Q: The target is a DUF5655 domain-containing protein from Nitrososphaerota: MNRSYDDFMKEANPKVQPLMDSLRKFCFSLGSNVIEDVRMHRVVFCKSFAFRWFVDVEPQNDSVLLKIQKNRKETQTVQLGLDQDLDKTQALIREAYSSIH

The starting nanobody, numbered sequentially along its chain, is: QVQLQESGGGVVGPGGSLRLACAFSGRVSNIVQLAWFRQTPGEERDFVAAISWDGTDTSYGDFVEGRFTITRDNAKNTVNLQMNFLKPEDTADYYCAAVFKTGDGLQRLYWGQGTQVTVSS

Predicted starting complex, target first:
């Protein structure tokens, strides 16, 4: 229901914690208007004031599944391995963040 | 921890009005924004209206089309949604939400339990 991120991560595989933390830190770095919404199985990041989501992050056993908002009707799905370079994924997230009004 | 309790839902005919209230209590000092959302079964929550903590800024979802008004009542510690000219498509569970800053300055969303609005003939 209303869990903290730390409590949410207690039920995830510890292997994915560094990747989840890195993605979370990156999302918050995009702007002071970023809001975290911790759901049952995923963490959703959206923009105030109108609460438009731009990325949704779901921990898995040894990877992280992302859904990134390409436009109002289309999402892009990305599966990240634990040691995968993040540059391309971060660019996609930044683009989604910038395009939502 | 902040606590949010919605009230005012019910059944009303098309064209009718309802006034929803969300009482907030507990740790309120870090709230930066309050909002209403709605959800129909099987769908994501839709943004309805938002108001800044100091009451100076408001925003509405496009479907509102001037029919709803969000306000704060500082005396009662509530945020209210006046809903006029209700249509059957306004039928949903309505949720109060708060955005608050944690001790590290990050913004997080906290949800109430919801109140049902049904618009039917």
């Amino acid at each position: 229901m209303n869990r903290s991120y730390d409590d949410f991560m207690k039920e995830a595989n510890p292997k994915v914690q560094p990747l989840m933390d890195s993605l979370r830190k990156f999302c918050f770095s995009l702007g002071s208007n970023v809001i975290e919404d911790v759901r049952m199985h995923r963490v959703v990041f959206c923009k105030s004031f109108a609460f438009r989501w731009f990325v949704d992050v779901e921990p898995q056993n040894d990877s992280v599944l992302l859904k990134i908002q390409k436009n109002r009707k289309e999402t892009q799905t990305v599966q990240l391995g634990l040691d995968q370079d993040l540059d391309k994924t971060q660019a996609l997230i930044r683009e989604a963040y910038s395009s939502i009004h | 921890q902040v606590q949010l309790q919605e009230s005012g839902g019910g059944v009303v005919g098309p064209g009718g009005s309802l006034r929803l209230a969300c009482a907030f209590s507990g740790r309120v000092s870090n709230i930066v924004q309050l909002a209403w959302f709605r959800q129909t079964p099987g769908e994501e929550r839709d943004f309805v209206a938002a108001i800044s903590w100091d009451g100076t800024d408001t925003s509405y979802g496009d479907f509102v089309e001037g029919r709803f008004t969000i306000t704060r009542d500082n005396a009662k510690n509530t945020v209210n949604l006046q809903m006029n000219f209700l249509k059957p498509e306004d039928t949903a569970d309505y949720y109060c939400a708060a955005v608050f800053k944690t001790g590290d300055g990050l913004q997080r969303l906290y949800w109430g339990q919801g109140t049902q609005v049904t618009v039917s003939s």

A: Every structure and binding outcome here is a computed prediction, and none has been measured.

Q: What does Tyr110Phe do in the binder's CDR3?

A: Computed binding holds about level, so the starting design remains the incumbent. Either ring rests against the target's Asn2, suggesting that the hydroxyl adds little.

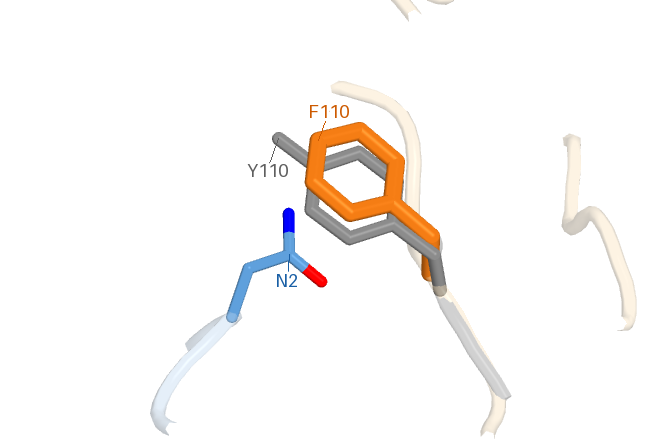
Tyr110Phe beside Asn2, with the old side chain gray, the new one orange and target residues blue. These views use one predicted model apiece and draw its polar contacts as dashes; the description keeps to bonds found in a majority of the models.

Q: And Ala35Arg, in CDR1?

A: Computed binding goes down, and the mutant is dropped. Arginine touches the target's Phe51 as alanine does, but the binder's Val99 and Leu109 lose that ring, and its Gln33 loses a hydrogen bond to the backbone of target Phe49. A long, charged side chain probably crowds this nonpolar spot.

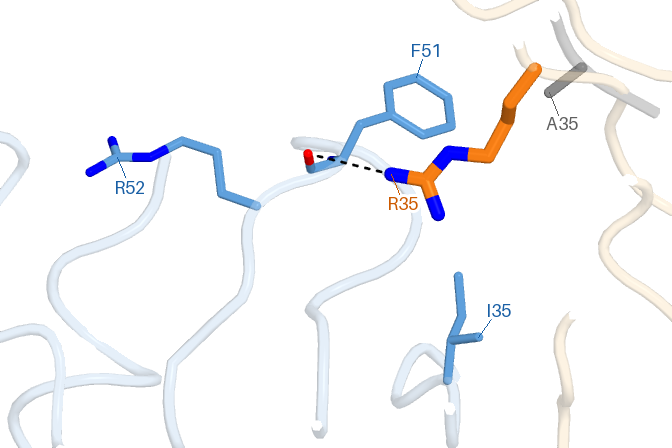
Ala35Arg with the target's Ile35, Phe51 and Arg52.

Q: How does Leu109His fare in CDR3?

A: It sends computed binding sharply down, leaving the incumbent in place. Histidine still meets the target's Ile35, Asp37 and Phe51, but leucine's backbone hydrogen bond with target Glu36 disappears. Binder Phe47 also loses target Ala50, and binder Ala50 loses target Phe49. The polar ring seems a poor fit between hydrophobic neighbors.

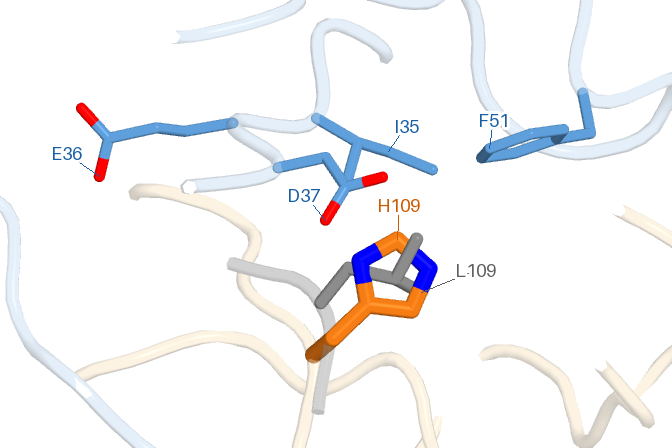
Leu109His with the target's Ile35, Glu36, Asp37 and Phe51.

Q: What about Gln107Leu, in the same loop?

A: Computed binding goes up, and this mutant becomes the incumbent. Leucine gives up glutamine's hydrogen bond to the backbone of target Ser32, while keeping the contact with Ile35 and the backbone pairing with Glu36. A nonpolar side chain may be a better partner for that isoleucine.

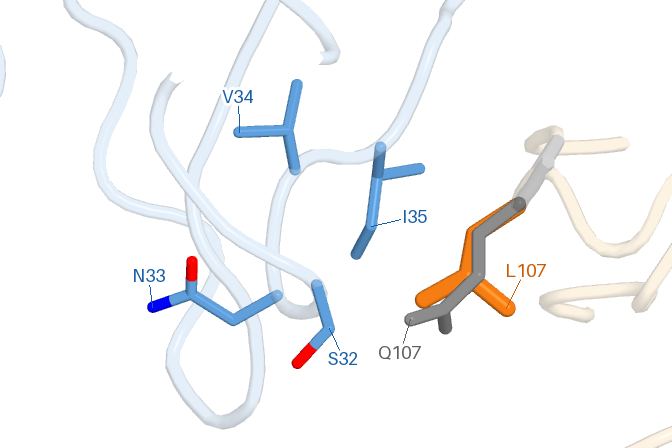
Gln107Leu with the target's Ser32, Asn33, Val34 and Ile35.

Q: What comes of Ser29Pro/Phe100Ala/Leu106Ile/Leu107Gln?

A: Computed binding hardly moves, and none of these is kept. Binder positions 29 and 100 have no lasting target contact before or after. Ile106 takes over leucine's contact with target Phe28, and Gln107 restores the bond to target Ser32. The other replacements may offset the return to glutamine, though the contacts don't show how.

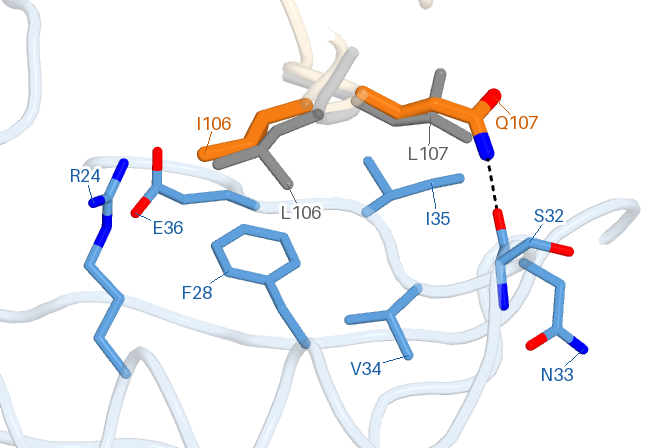
Leu107Gln and Leu106Ile with target residues including Phe28, Ser32, Ile35 and Glu36.

Q: Does Thr58Leu in CDR2 matter?

A: Computed binding is essentially unchanged, so threonine stays. Both side chains only graze the target's Phe49, so the extra hydrophobic bulk probably finds little to cover.

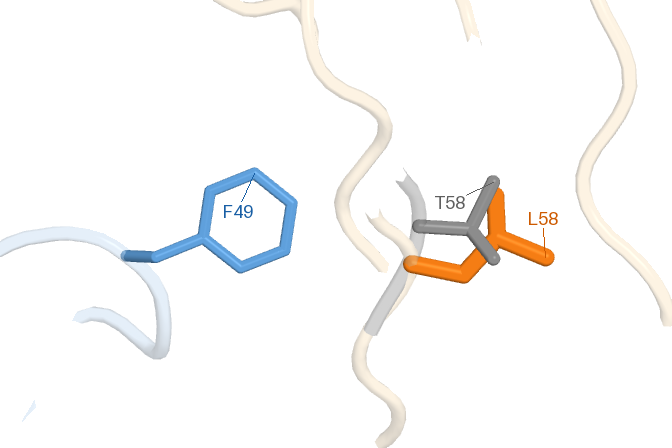
Thr58Leu near the target's Phe49.

Q: What happens with Asp57Ser/Ser59Gly/Leu107Phe/Arg108Tyr?

A: Computed binding goes down a long way, and the set is discarded. In CDR2, Ser57 still touches target Phe49, but Gly59 nearly loses it. Phe107 keeps leucine's contacts and adds target Ser32. Tyr108 only brushes the target's Ile35 and Glu36, giving up arginine's hydrogen bond to the Arg3 backbone and its contact with Ser4. The losses at 59 and 108 are plausible causes, but neither is isolated.

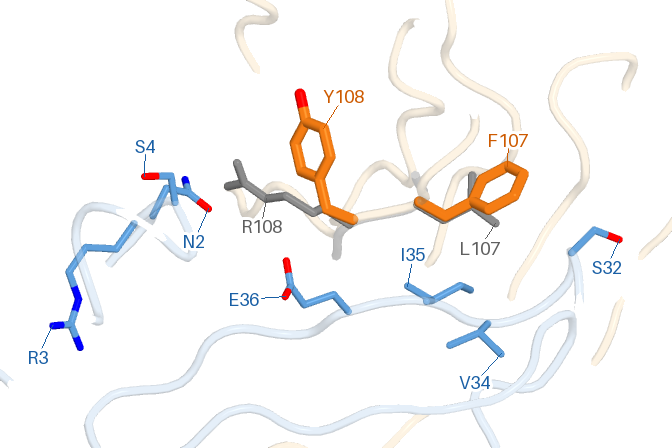
Leu107Phe and Arg108Tyr with target residues including Arg3, Ser4, Ser32, Ile35 and Glu36.

Q: And Leu106Ile alone?

A: Computed binding stays about the same, as does the incumbent. Either isomer lies against the target's Phe28. The binder's Arg108 gains a hydrogen bond to the backbone of target Asn2, without evident benefit.

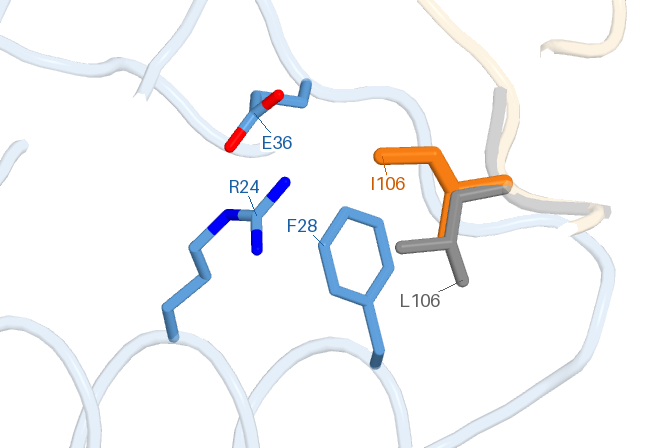
Leu106Ile with the target's Arg24, Phe28 and Glu36.

Q: How does Ala35Arg behave now that the binder has Leu107?

A: Computed binding goes down steeply, so alanine stays. Arginine retains target Phe51 and adds a hydrogen bond to the Ser48 backbone. However, the binder's Ala50 and Ser59 lose target Phe49, and its Gln33 again loses the bond to that residue's backbone. The added bulk apparently unsettles the surrounding fit.

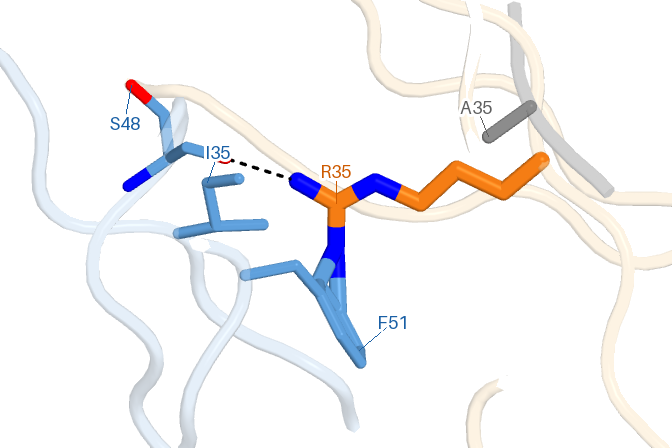
Ala35Arg with the target's Ile35, Ser48 and Phe51.

Q: What is the effect of Ser52Phe/Ser59Phe/Leu106Glu/Leu107Pro?

A: Computed binding goes far down, and the incumbent stands. Both phenylalanines touch target Phe49, as the serines do, but the binder's Ala50 loses it, perhaps through crowding. Glu106 puts a charge where leucine meets target Phe28. Pro107 keeps a backbone bond with target Glu36 but trades Ile35 for Phe28. Any of these could contribute.

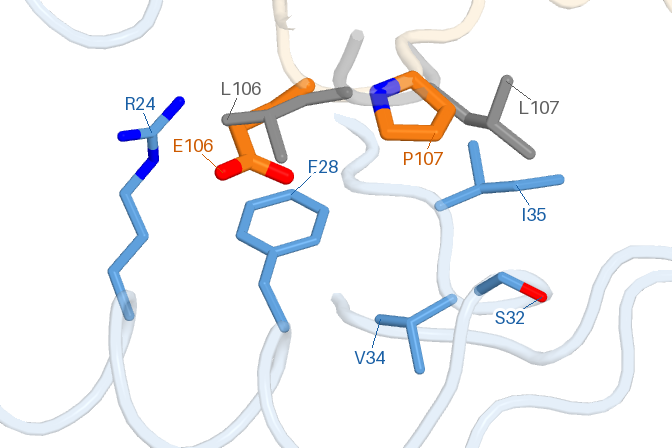
Leu107Pro and Leu106Glu with target residues including Phe28, Val34 and Ile35.

Q: And Val99Ile/Leu106Glu/Leu107Pro/Tyr110Leu, all in CDR3?

A: Down goes computed binding, by a wide margin, and nothing carries forward. Ile99 preserves contact with the target's Ile35 and Phe51, Glu106 with Phe28, and Leu110 with Asn2. Pro107 touches target Phe28 and Ile35 but loses the backbone bond with Glu36. Proline has no amide hydrogen and restricts the backbone, which may disturb this strand pairing, though Glu106 is also common to this mutant and the previous one.

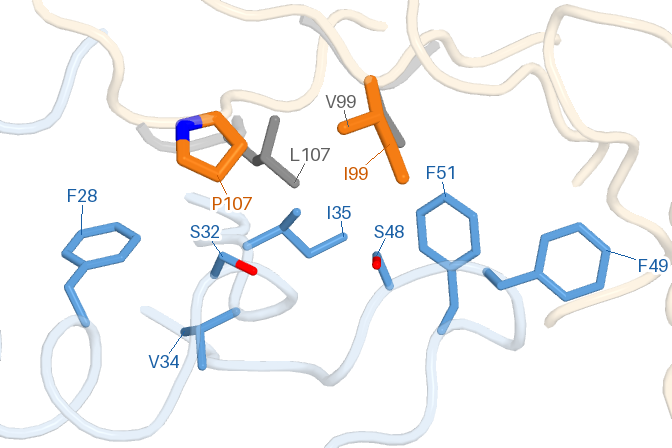
Leu107Pro and Val99Ile with target residues including Phe28, Ile35 and Phe51.

Q: Where does Val99Thr/Leu106Phe/Leu109Tyr/Tyr110Leu lead?

A: Computed binding goes down heavily, so the mutant is set aside. The more polar Thr99 keeps target Ile35 but loses Phe51. The bulkier Tyr109 keeps leucine's contacts and adds target Ile35, while Phe106 and Leu110 retain their partners. Elsewhere, binder Gln33 loses target Phe49 and binder Ala35 loses target Phe51. The fit around those rings seems disrupted, though no single replacement can be blamed.

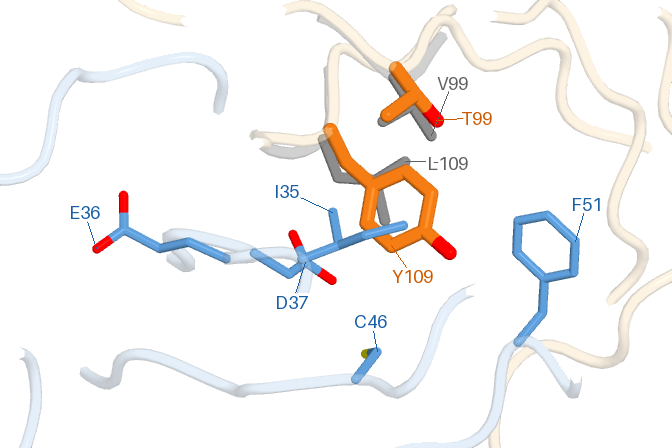
Leu109Tyr and Val99Thr with target residues including Ile35, Asp37 and Phe51.

Q: What about Ser52Arg/Val99Tyr/Leu106Thr/Arg108Pro?

A: This takes computed binding a long way down, and the incumbent holds. Arg52 still meets target Phe49, and Thr106 target Phe28. Tyr99 adds a hydrogen bond to target Ser48, and binder Leu107 gains target Val34. But Pro108 loses the target's Arg3 and Ser4, only skimming Glu36, and binder Trp111 no longer lies against target Asp37. Those losses may outweigh the gains.

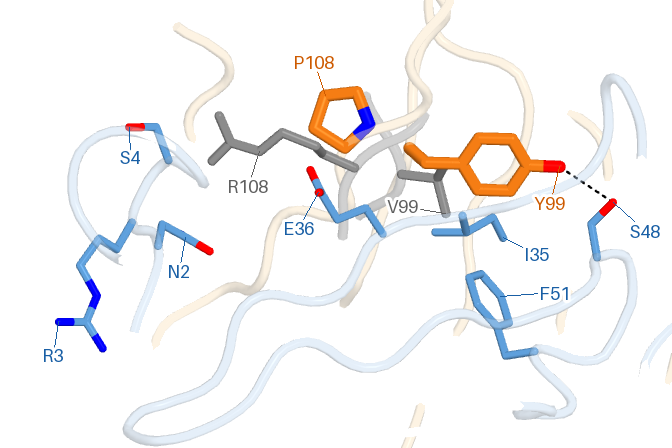
Val99Tyr and Arg108Pro with target residues including Arg3, Ser4, Ser48 and Phe51.

Q: How does Asp57Glu do in CDR2?

A: Computed binding is about even, and the replacement is not adopted. The longer side chain keeps the same charge and the same contact with target Phe49.

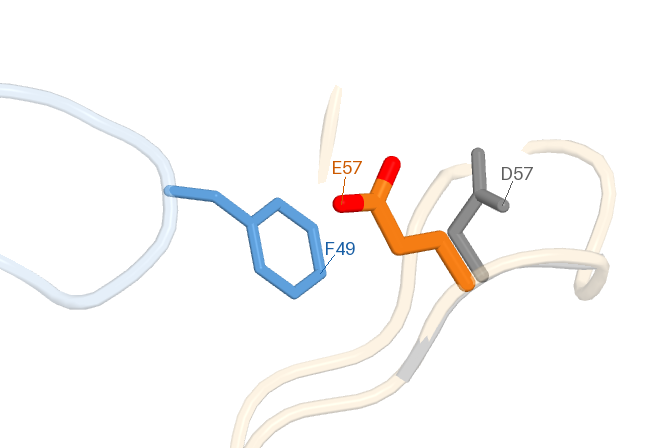
Asp57Glu beside the target's Phe49.

Q: And Gln33Ile, in CDR1?

A: Computed binding goes up, making this the new incumbent. Isoleucine keeps contact with the target's Phe49 and Phe51, and its hydrocarbon side chain plausibly suits those rings better. Glutamine's hydrogen bond to the Phe49 backbone is gone, but the binder's Ser59 now supplies one. The gain comes even though binder Ala35 and Leu109 lose target Phe51.

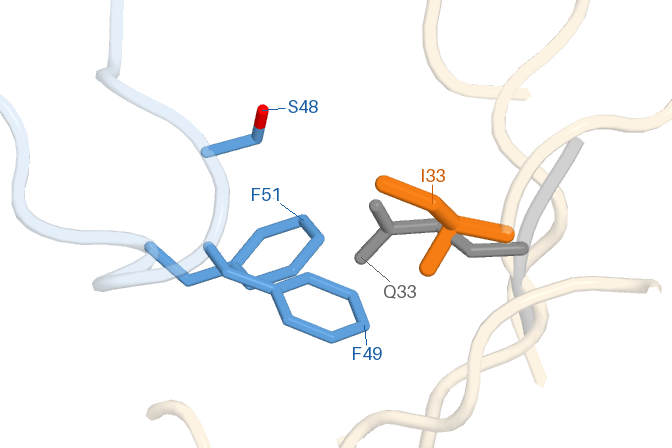
Gln33Ile with the target's Ser48, Phe49 and Phe51.

Q: What does Asp57Arg do?

A: It leaves computed binding roughly where it is, and the incumbent is unchanged. Arginine touches target Phe49 as aspartate does, and binder Ser52 picks up that ring too. The sign of the charge seems to matter little here.

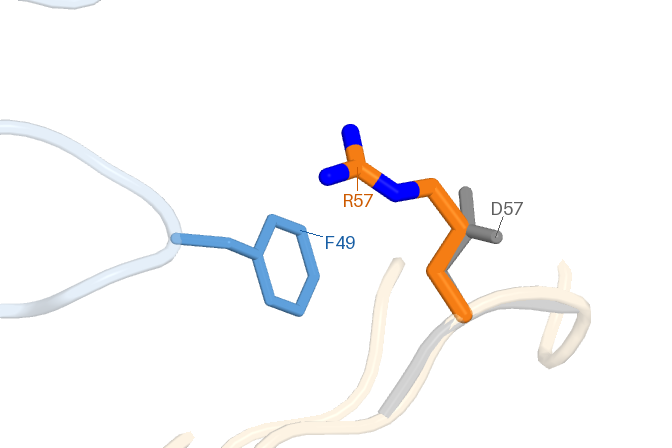
Asp57Arg beside the target's Phe49.

Q: And Val28Ile/Asp57Arg/Phe100Leu/Gly103Pro?

A: Computed binding goes up, and all four replacements enter the incumbent. Arg57 again touches target Phe49, with binder Ser52 joining it, but that replacement makes little difference alone. Binder positions 28 in CDR1 and 100 and 103 in CDR3 have no persistent target contact either way, so contacts don't explain the gain. A change in loop shape or stiffness is one possibility.

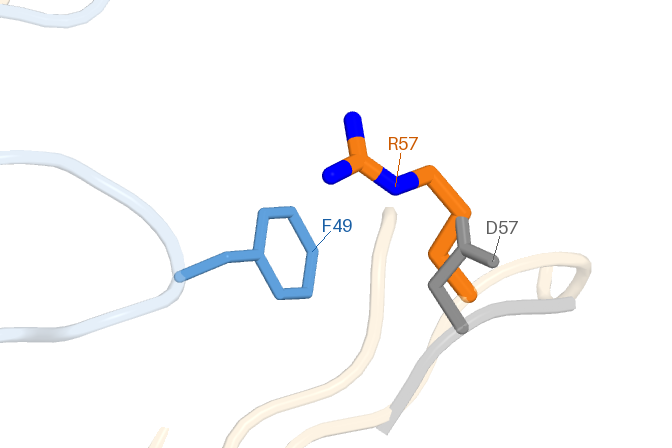
Asp57Arg, from the combined mutant, beside the target's Phe49.

Q: What follows from Arg57Tyr/Ser59Gly/Leu107Ile/Arg108Lys?

A: Computed binding goes down substantially, and the set is rejected. Tyr57, Ile107 and Lys108 preserve their predecessors' contacts, including the bond from 108 to the backbone of target Arg3. Gly59 loses both serine's contact and its hydrogen bond with target Phe49, and binder Leu109 loses target Ile35. Removing the serine is a likely contributor, though it is not tested alone.

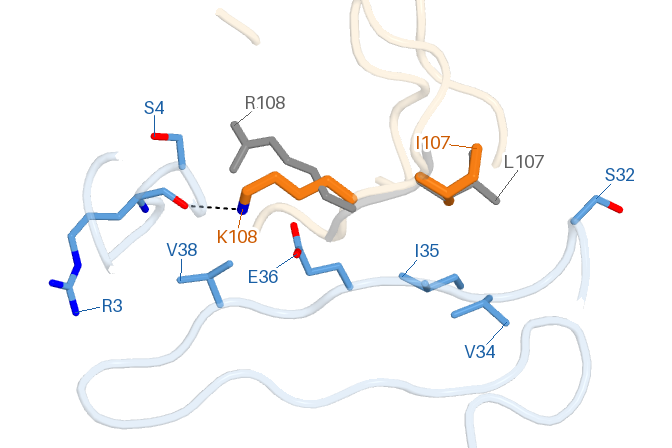
Arg108Lys and Leu107Ile with target residues including Arg3, Ile35 and Glu36.

Q: How about Leu109Asn in CDR3?

A: Computed binding goes sharply down, so leucine stays. Asparagine keeps the backbone bond with target Glu36 and the contact with Asp37, but loses Ile35. As with histidine, a polar side chain seems unable to stand in for leucine's hydrophobic surface.

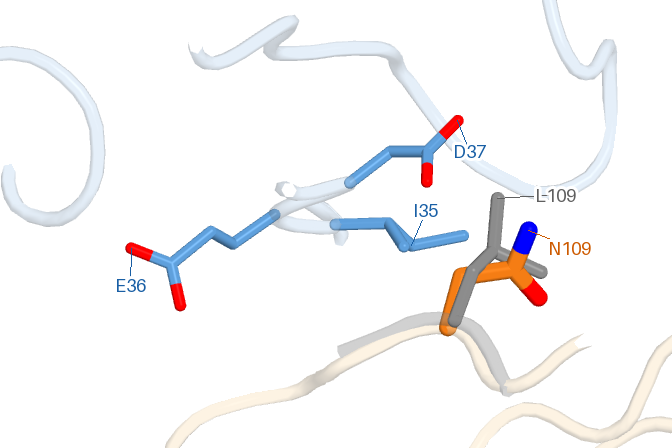
Leu109Asn with the target's Ile35, Glu36 and Asp37.

Q: Which design comes out best?

A: The one carrying Val28Ile/Gln33Ile/Asp57Arg/Phe100Leu/Gly103Pro/Gln107Leu. Its computed binding is far above that of the starting design, and its interface is predicted with confidence.

Its sequence is: QVQLQESGGGVVGPGGSLRLACAFSGRISNIVILAWFRQTPGEERDFVAAISWDGTRTSYGDFVEGRFTITRDNAKNTVNLQMNFLKPEDTADYYCAAVLKTPDGLLRLYWGQGTQVTVSS

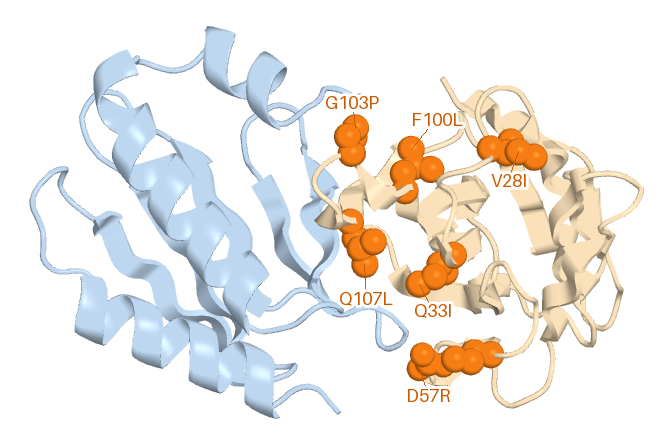
The final complex, with the target pale blue, the binder pale orange and side chains that differ from the start as orange spheres.

Q: What does this target want from a binder?

A: The predictions favor nonpolar cover for the target's Phe49, Phe51 and Ile35. Binder Ile33 and Ala50 meet both rings, and framework Phe37 and Phe47 meet Phe51. Binder Val99, Leu107 and Leu109 cover Ile35, while Leu106 meets target Phe28, where isoleucine serves about equally well.

The favored design also pairs the backbone of binder positions 107 and 109 with target Glu36. Hydrogen bonds run from binder Ser59 to target Phe49, Arg108 to Arg3, and Trp111 to Asn2 and Asp37. Binder Glu44 and Asp62 form salt bridges with target Arg42 and Arg72, respectively, though neither is varied.

Binder position 57 accepts either charge, 58 accepts leucine and 110 phenylalanine. The predictions argue most clearly against arginine in place of the small Ala35 and against polar side chains at 109. Glycine at 59, glutamate at 106, proline at 107 or 108, and other departures from Arg108 also look unfavorable, but that evidence comes only from combined replacements.